# Swapping residues in a nanobody against a (p)ppGpp synthetase/hydrolase

The target was bifunctional (p)ppGpp synthetase/guanosine-3',5'-bis(diphosphate) 3'-pyrophosphohydrolase.

Target sequence: MYEALFKRIKSTDFPLKCRGMYYFSKGRHAHQERKGSGFPYFVHPRGVAYIVMEHGGSVDQINAALAHDLLEDTETSYLEIMAVGNSEHCADLCTELRNNEILKEEMGKEAYITEKLLKMSEEALLIKLADMVYNSYDQPGEKALNRMYKNVCTLLLKRKLNDKCKELANLVILA

Starting nanobody, numbered sequentially along the chain: DVQLVESGGGLVQPGGSLRLSCAASESIRSHKNMAWYRQGPGEQRELVAVIFDMTFLMYADSVKGRFTISRDNAKNMVYLLMSNLRPEDTAVYYCNRNDLGPWGQGTQVTVSS

The two are predicted to dock like this:
Amino acid sequence: MYEALFKRIKSTDFPLKCRGMYYFSKGRHAHQERKGSGFPYFVHPRGVAYIVMEHGGSVDQINAALAHDLLEDTETSYLEIMAVGNSEHCADLCTELRNNEILKEEMGKEAYITEKLLKMSEEALLIKLADMVYNSYDQPGEKALNRMYKNVCTLLLKRKLNDKCKELANLVILA
Amino acid sequence: DVQLVESGGGLVQPGGSLRLSCAASESIRSHKNMAWYRQGPGEQRELVAVIFDMTFLMYADSVKGRFTISRDNAKNMVYLLMSNLRPEDTAVYYCNRNDLGPWGQGTQVTVSS
Repeated sequence: MYEALFKRIKSTDFPLKCRGMYYFSKGRHAHQERKGSGFPYFVHPRGVAYIVMEHGGSVDQINAALAHDLLEDTETSYLEIMAVGNSEHCADLCTELRNNEILKEEMGKEAYITEKLLKMSEEALLIKLADMVYNSYDQPGEKALNRMYKNVCTLLLKRKLNDKCKELANLVILA
Repeated sequence: DVQLVESGGGLVQPGGSLRLSCAASESIRSHKNMAWYRQGPGEQRELVAVIFDMTFLMYADSVKGRFTISRDNAKNMVYLLMSNLRPEDTAVYYCNRNDLGPWGQGTQVTVSS
């Protein structure tokens, strides 16, 4: 059900101000594929952005969702994201979502992810939760699903969430 | 629809113990997670404890080490064993899969000297 919906998403489902980032991100991911399914990788940031939009995300948040893997997975710079999104805030959100691989190695993966989720801005957290929702409904392995459950429950137990973030957290729990 | 009925609350002195029960109207085996929530006077409902499957347990910091969540899928029951109770544990306790509802009537726990 969710997989069929995600395949039908197109640029015109997004606000006009997001079309530039849509095609920019699609182009930068053009030679990547989703692990497991083999679909074009772009289906992932597109689906995440759609979830962000449907749960009340701003233009900057939708654009950051479209771009959220560009800094880590492609040869895309902060300045390119800022220019395409016409927004420093959009680029700052992408930076916030980026993992610090040195610190992650030093702290250990679980501790790093937990601390980041608890300290993340509410705006970035909405995008991160949408990422978890997408992955929860995109045929996750049992190990991956359990990690997302644990992360969402940590948020619910240790952090006060706004209503939009609670909606997404509960979608992960119900997966 | 699964209906959930909470019971086992009561009045208890500080340091006391209570065992809350949550009875489901039909099988909960397919529900991977079950949880207990509580709502104190004038407060928003908050998550207290979660059990995933039978292997992952998580607790709010305020109850960790004092409360134990468990489930019995054969009896369609979820439990919350509360020990070393404090006045701040006074609340109506609810079980559910999520914090969106629907909610049962809950069971009142009052900790008072």

Every structure and binding outcome here is a computed prediction, with no affinity measurement behind it.

## Step 1: Y59->I

Swapping Y59->I in the nanobody's CDR2 was computed to be unfavorable. It traded an aromatic ring and its hydroxyl for a smaller, branched hydrocarbon. Neither the starting design nor the variant could be placed reliably on the target, so contacts could not explain the difference. The starting design remained the incumbent.

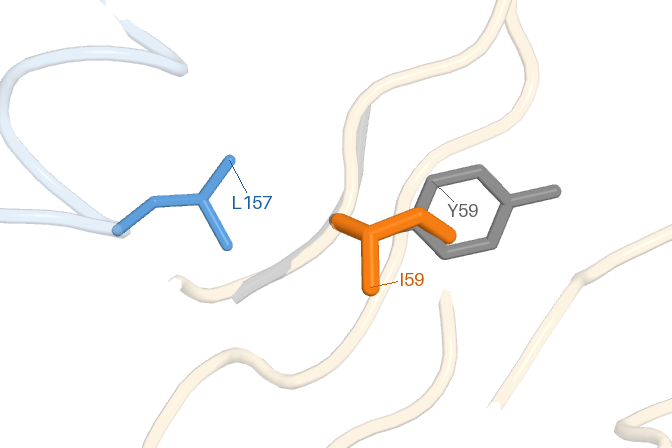
Y59->I near target L157, with the old side chain in gray, the new one in orange and the target in blue. The close-ups each come from a single predicted structure, whose polar contacts are dashed; the description keeps to bonds found in a majority of the models.

## Step 2: F52->L, F56->T and N98->V

Together, F52->L and F56->T in CDR2 and N98->V in CDR3 were predicted to be beneficial, and this variant became the incumbent.

The nanobody now had a credible pose. Its L52 lay against target Y149, K150 and C153, and its V98 against target I173, while T56 found no consistent partner. Leucine suits a surface made of a tyrosine ring, a cysteine and the hydrocarbon stem of a lysine, and valine is a more natural neighbor for isoleucine than the polar asparagine was. That nonpolar fit may have helped, but the credit belonged to the three swaps as a group.

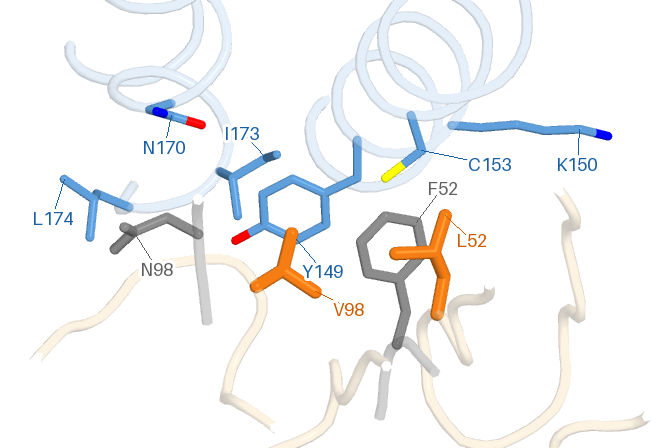
F52->L and N98->V with target Y149, K150, C153, N170, I173 and L174.

## Step 3: Y59->G

With Y59->G in CDR2, the nanobody was less likely to bind, by the model, and the incumbent stayed.

The tyrosine had only grazed target L157 and K158, yet without it the pose became uncertain. Since isoleucine had also fared worse here, the ring may have been supporting the nanobody's own structure in a way that neither replacement could.

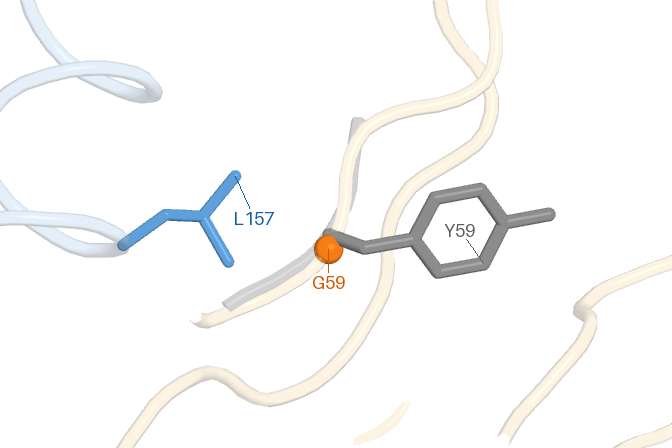
Y59->G beside target L157.

## Step 4: V50->W, D53->Q and D99->Y

The combination of V50->W and D53->Q in CDR2 with D99->Y in CDR3 was predicted to be severely damaging and was dropped.

In the incumbent, V50 rested on target C153 and D99 on target L174. The binder's D53 lay against target N146 and hydrogen-bonded to it, though it also sat near the like charge of target E142. Glutamine removed that charge, but the variant had no dependable pose. Tryptophan may have been too bulky for a spot that valine already filled, although no swap could be blamed individually.

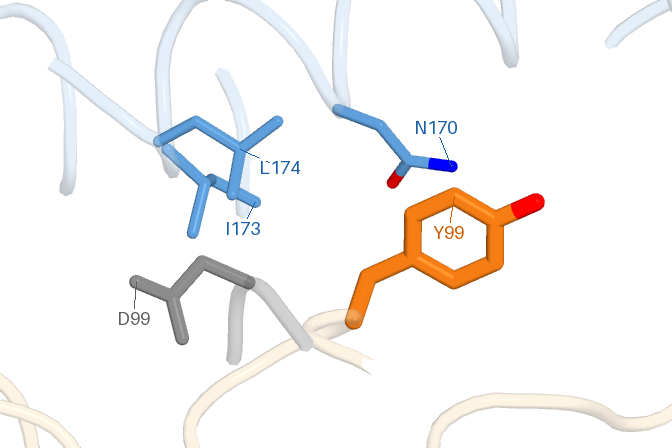
D99->Y with target N170, I173 and L174, the variant laid onto the earlier design's pose.

## Step 5: D99->W

On its own, D99->W in CDR3 was predicted to be neutral, leaving the incumbent in place.

The aspartate had touched target L174, whereas the tryptophan leaned on target N170. This position evidently had room for a large ring and could do without its charge. That made the tyrosine in step 4 a less likely culprit than the CDR2 swaps beside it.

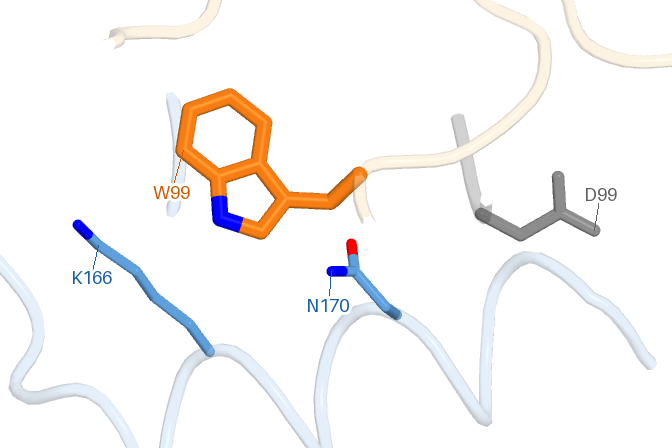
D99->W with target K166 and N170, the old binder laid onto the new pose.

## Step 6: T55->G

The CDR2 swap T55->G was computed to be strongly favorable and gave a new incumbent.

Neither threonine nor glycine made a lasting contact with the target, and the changes appeared elsewhere. The neighboring M54 settled against target E142 and N146, V98 reached target L174, and a hydrogen bond between the binder's Q44 and target K166 disappeared. Glycine can adopt backbone angles that are difficult for a branched residue such as threonine, so it may have let CDR2 turn more comfortably and bring M54 to the target helix.

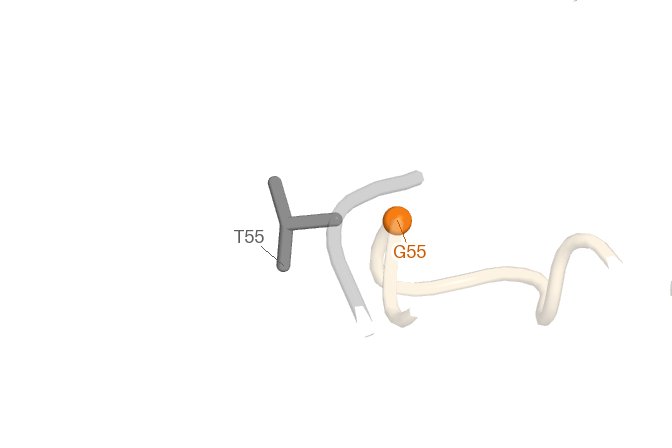
T55->G, with no target residue close enough to be drawn.

## Step 7: R29->E and M54->N

Pairing R29->E in CDR1 with M54->N in CDR2 was predicted to be highly deleterious. The incumbent was kept.

The binder's R29 had no regular partner on the target, while M54 lay along target E142 and N146. After the swaps, the model could not settle on a pose. One change reversed a charge and the other put a short amide in place of a long, flexible nonpolar chain, and this step alone could not separate their effects.

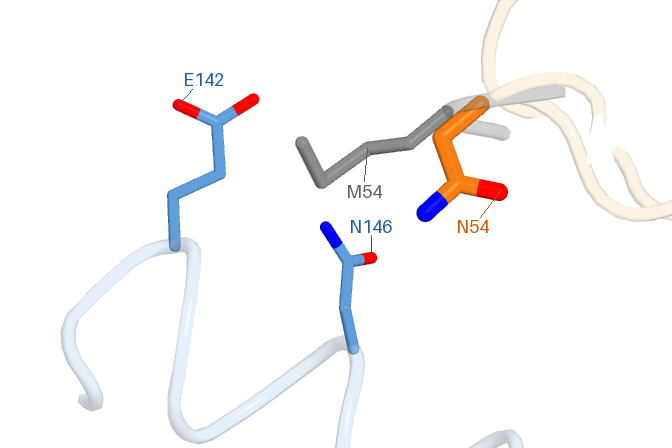
M54->N with target E142 and N146.

## Step 8: D99->L

D99->L in CDR3 was predicted to be tolerated, with no real gain, so it was not carried forward.

The backbone hydrogen bond from position 99 to target N170 survived, as a main-chain interaction can when the side chain changes. Leucine added contact with target L156 and K166, but the binder's V98 lost its contact with target I173. The gain and the loss may have roughly canceled.

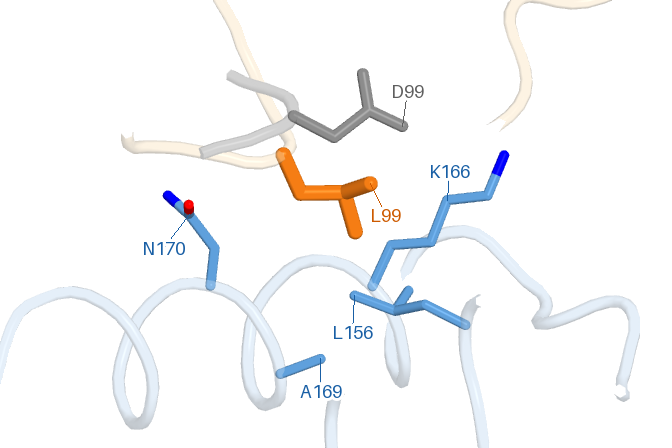
D99->L among target L156, K166, A169 and N170.

## Step 9: R97->S and L100->H

Two CDR3 swaps, R97->S and L100->H, left the nanobody far less likely to bind, by the model, and were discarded.

R97 had lain against target L174 and hydrogen-bonded to its backbone, while L100 touched target N170. The variant lacked a reliable pose. Arginine offers both a long stem for packing and a hydrogen-bond donor at its tip, and serine has nothing like that reach. This was a plausible cause, though the histidine could also have contributed.

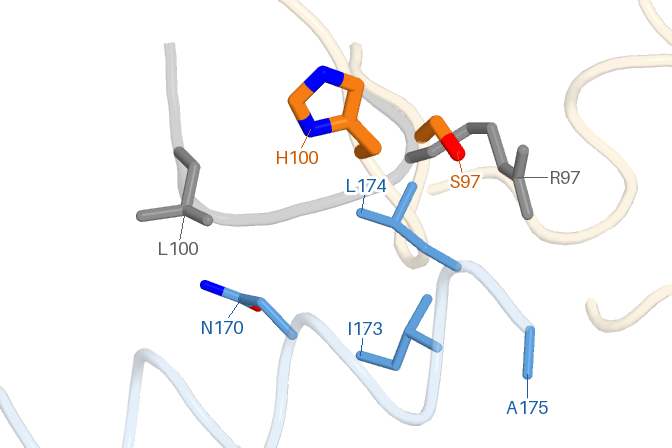
R97->S and L100->H with target N170, I173, L174 and A175, the variant laid onto the earlier design's pose.

## Step 10: N33->F and D99->N

N33->F in CDR1, made alongside D99->N in CDR3, was computed to be very unfavorable, and the incumbent held.

The binder's N33 had touched target Y149 and hydrogen-bonded to the backbone of target I173. Phenylalanine, whose ring cannot donate such a bond, sat against target C153 and I173 instead. Position 99 lost its backbone bond to target N170, M54 came away from target E142, and the binder's K32 moved against target Y149. Position 99 had accepted quite different residues, so suspicion fell more on the phenylalanine, although neither swap was tested alone.

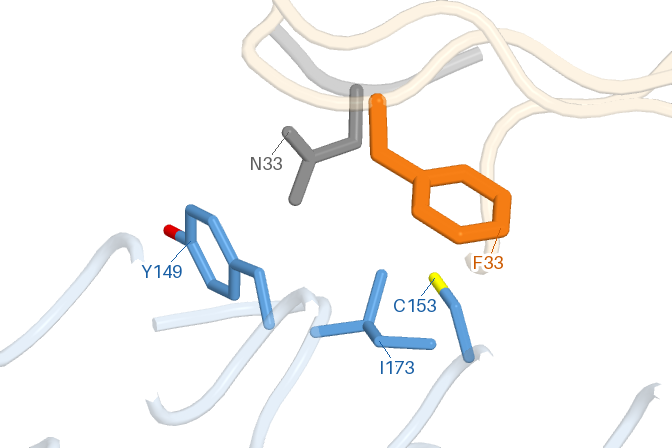
N33->F with target Y149, C153 and I173.

## Step 11: N33->R and D53->L

The model predicted N33->R in CDR1 plus D53->L in CDR2 to be badly damaging, and neither was kept.

Locally, both looked reasonable. Arginine preserved the bond to the target's I173 backbone and touched target Y149, I173 and L174. Leucine rested on target N146 and Y149, which D53 had only brushed in this incumbent. The binder's K32 also gained contact with target Y149, and D99 with target N170.

However, M54 parted from target E142, V98 from target L174, and L100 from target N170. The new side chains may have made their contacts by displacing the rest of the interface.

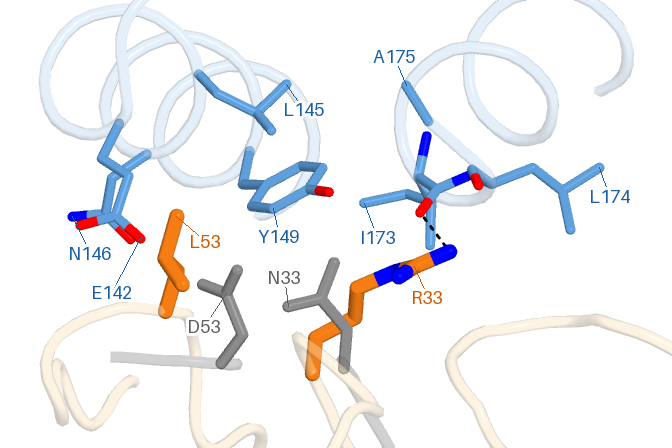
N33->R and D53->L with target E142, L145, N146, Y149, I173, L174 and A175.

## Step 12: N33->H, M54->N and D99->L

Taken together, N33->H in CDR1, M54->N in CDR2 and D99->L in CDR3 were predicted to be neutral. The incumbent did not change.

Histidine touched target I173 but gave up the backbone bond and the contact with target Y149. The binder's N54 only skimmed target N146, while L99 met target L156, K166 and N170 and kept its backbone bond to N170. The hydrogen bond from position 33 was therefore dispensable in this combination. The result also hinted that R29->E had been the larger problem in step 7.

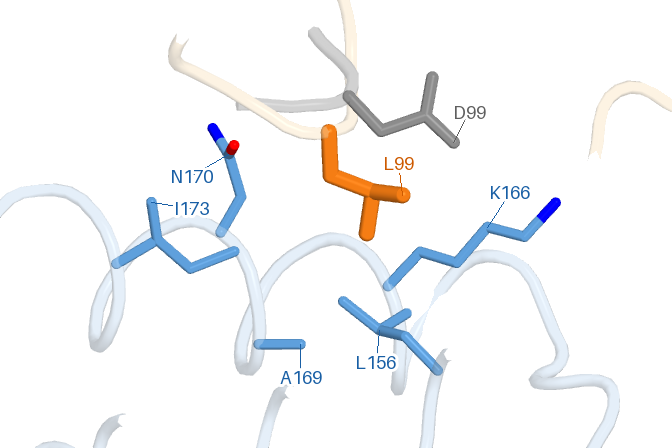
D99->L with target L156, K166, A169, N170 and I173.

## Step 13: N33->E, V98->H and L100->I

A variant carrying N33->E in CDR1 with V98->H and L100->I in CDR3 was computed to be strongly unfavorable and was set aside.

No trustworthy pose remained. In the incumbent, V98 nestled against target N170, I173 and L174, with L100 also at N170 and N33 bonded to the I173 backbone. Histidine is larger and more polar than valine, and a charged glutamate cannot donate a hydrogen bond as asparagine does. Either could have disturbed this largely nonpolar patch, but the swaps were not separated.

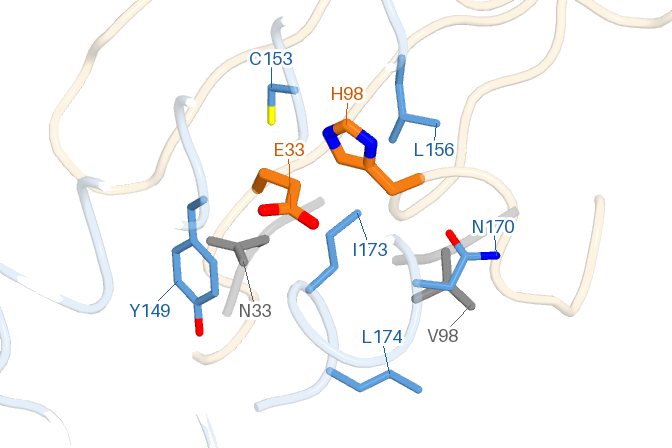
V98->H and N33->E with target Y149, C153, L156, N170, I173 and L174.

## Step 14: L52->R and D99->L

Combining L52->R in CDR2 with D99->L in CDR3 made binding much less likely, by the model, so the incumbent stood.

The binder's L52 had lain against target Y149 and K150, and D99 had made its backbone bond to target N170. The variant could not be placed with any certainty. Because D99->L alone had been neutral on this same incumbent, the arginine was the likely cause. It would have brought a long, positively charged side chain to a nonpolar contact right beside the target's positive K150.

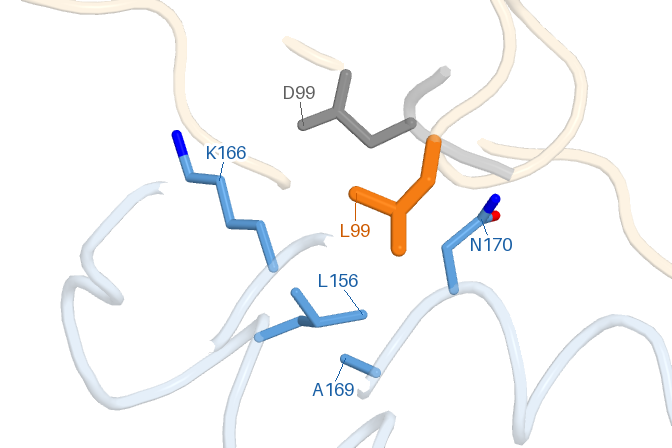
D99->L beside target L156, K166, A169 and N170.

## Step 15: H31->L

H31->L in CDR1 was predicted to be advantageous, and the variant took over as the incumbent.

Neither residue engaged the target consistently. However, the adjacent K32 gained a hydrogen bond to the backbone of target A175, and the binder's D99 formed a salt bridge with target K166. The effect seemed indirect, perhaps a change in the shape of CDR1 that adjusted how the nanobody sat.

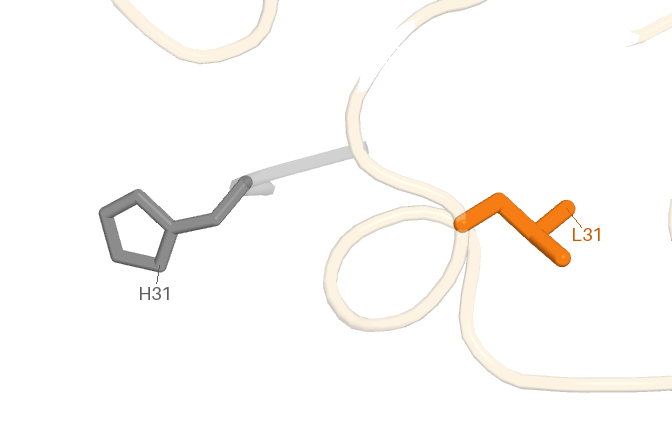
H31->L, the old binder laid onto the new pose, with no target residue close enough to be drawn.

## Step 16: M54->N

Tested alone, M54->N in CDR2 was predicted to be tolerated but no better, and methionine stayed.

The shorter asparagine still touched target N146 but no longer reached target E142. That contact appeared to be optional, so it probably did not account for the large gain in step 6. The result also pointed again to R29->E in step 7, though the incumbent had since changed.

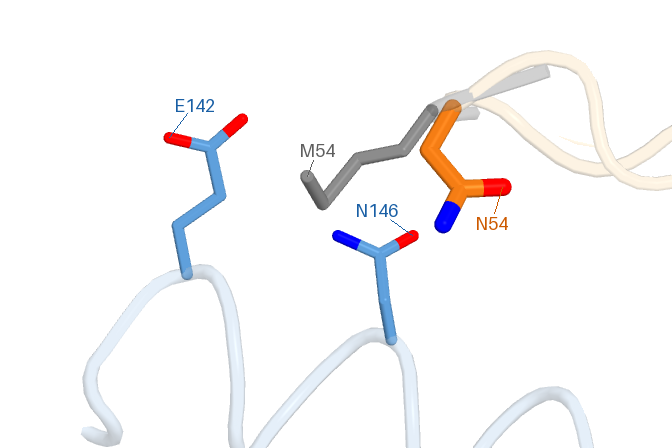
M54->N next to target E142 and N146.

## Step 17: N33->D, R97->K and D99->N

N33->D in CDR1 with R97->K and D99->N in CDR3 was predicted to be severely deleterious, and the incumbent remained.

The swaps looked conservative, but the pose became unreliable. N33 had touched target Y149 and I173 and bonded to the I173 backbone, R97 had rested on target L174, and D99 had paired with target K166. Aspartate lacks asparagine's donor group, lysine lacks arginine's flat tip, and asparagine cannot form a salt bridge. The contribution of each remained unknown.

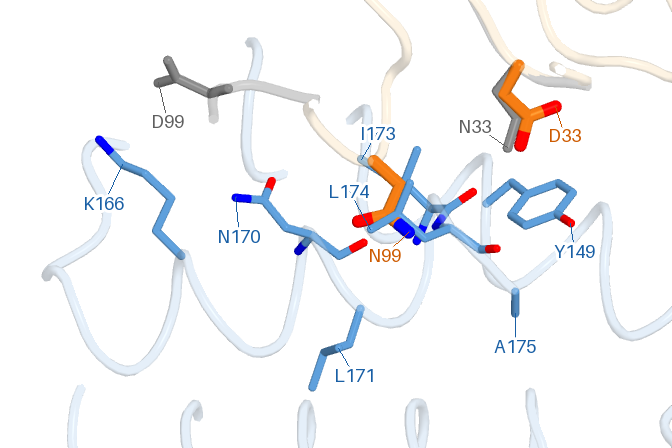
D99->N and N33->D with target Y149, K166, N170, L171, I173, L174 and A175, the variant laid onto the earlier design's pose.

## Step 18: D99->L and L100->G

In CDR3, D99->L together with L100->G was computed to be favorable, and both swaps entered the incumbent.

L99 exchanged the salt bridge to target K166 for contact with target L156, A169 and N170, while G100 no longer touched the target. The binder's V98 left target N170 and L174 and reached target C153. New hydrogen bonds linked T56 to target N146 and R97 to target N170.

D99->L had been neutral earlier, so glycine may have given the loop freedom to seat the leucine better. L100->G was never tested alone, however, and H31->L had arrived in the meantime.

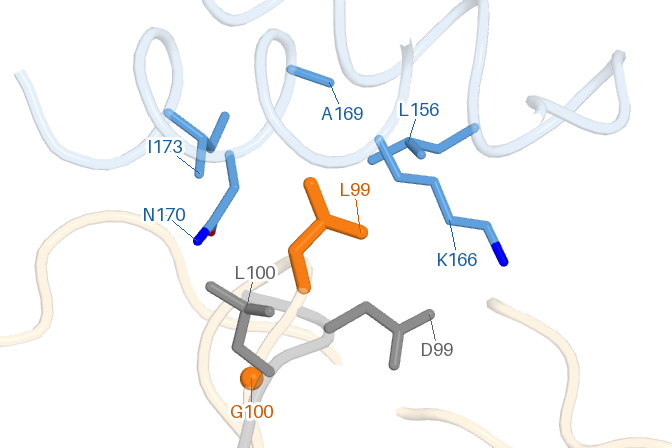
D99->L and L100->G with target L156, K166, A169, N170 and I173.

## What this target wants from a binder

The best design came from step 18 and carried H31->L, F52->L, T55->G, F56->T, N98->V, D99->L and L100->G. It was far more likely to bind than the start, by the model, and its interface was predicted with confidence.

Final nanobody: DVQLVESGGGLVQPGGSLRLSCAASESIRSLKNMAWYRQGPGEQRELVAVILDMGTLMYADSVKGRFTISRDNAKNMVYLLMSNLRPEDTAVYYCNRVLGGPWGQGTQVTVSS

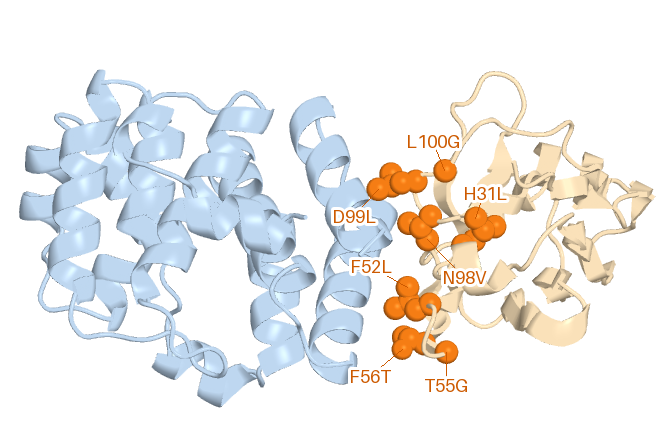
The final complex, with the target in pale blue, the binder in pale orange and the side chains that differ from the start as orange spheres.

The predictions favored small to medium nonpolar side chains across the target's helices. The binder's V50, L52 and M58 covered a patch formed by target Y149, K150, C153, T154 and L157, and framework L47 met target L156 and L157. From CDR3, V98 spanned target C153 and I173, while L99 lay against target L156, A169 and N170. Position 99 was permissive, as was position 54, where methionine or asparagine could face target N146.

Polar groups surrounded this core. The binder's K32 and N33 bonded to the target backbone at A175 and I173, T56 bonded to target N146, and R97 bonded to target N170 while resting on L174. Framework D61 formed a salt bridge with target K158, although the binder's K64 sat near that same positive charge. Away from direct contact, the model favored leucine at 31, glycine at 55 and, in company with L99, glycine at 100.

The clearest things to avoid, by the predictions, were arginine at binder position 52 and isoleucine or glycine in place of Y59. Swaps made only in combination also argued for caution with tryptophan at 50, phenylalanine or a charge at 33, histidine at 98, glutamate at 29, and replacing D53 or R97. Overall, the predictions favored a compact nonpolar core edged with hydrogen bonds, and loops able to bring both to the target.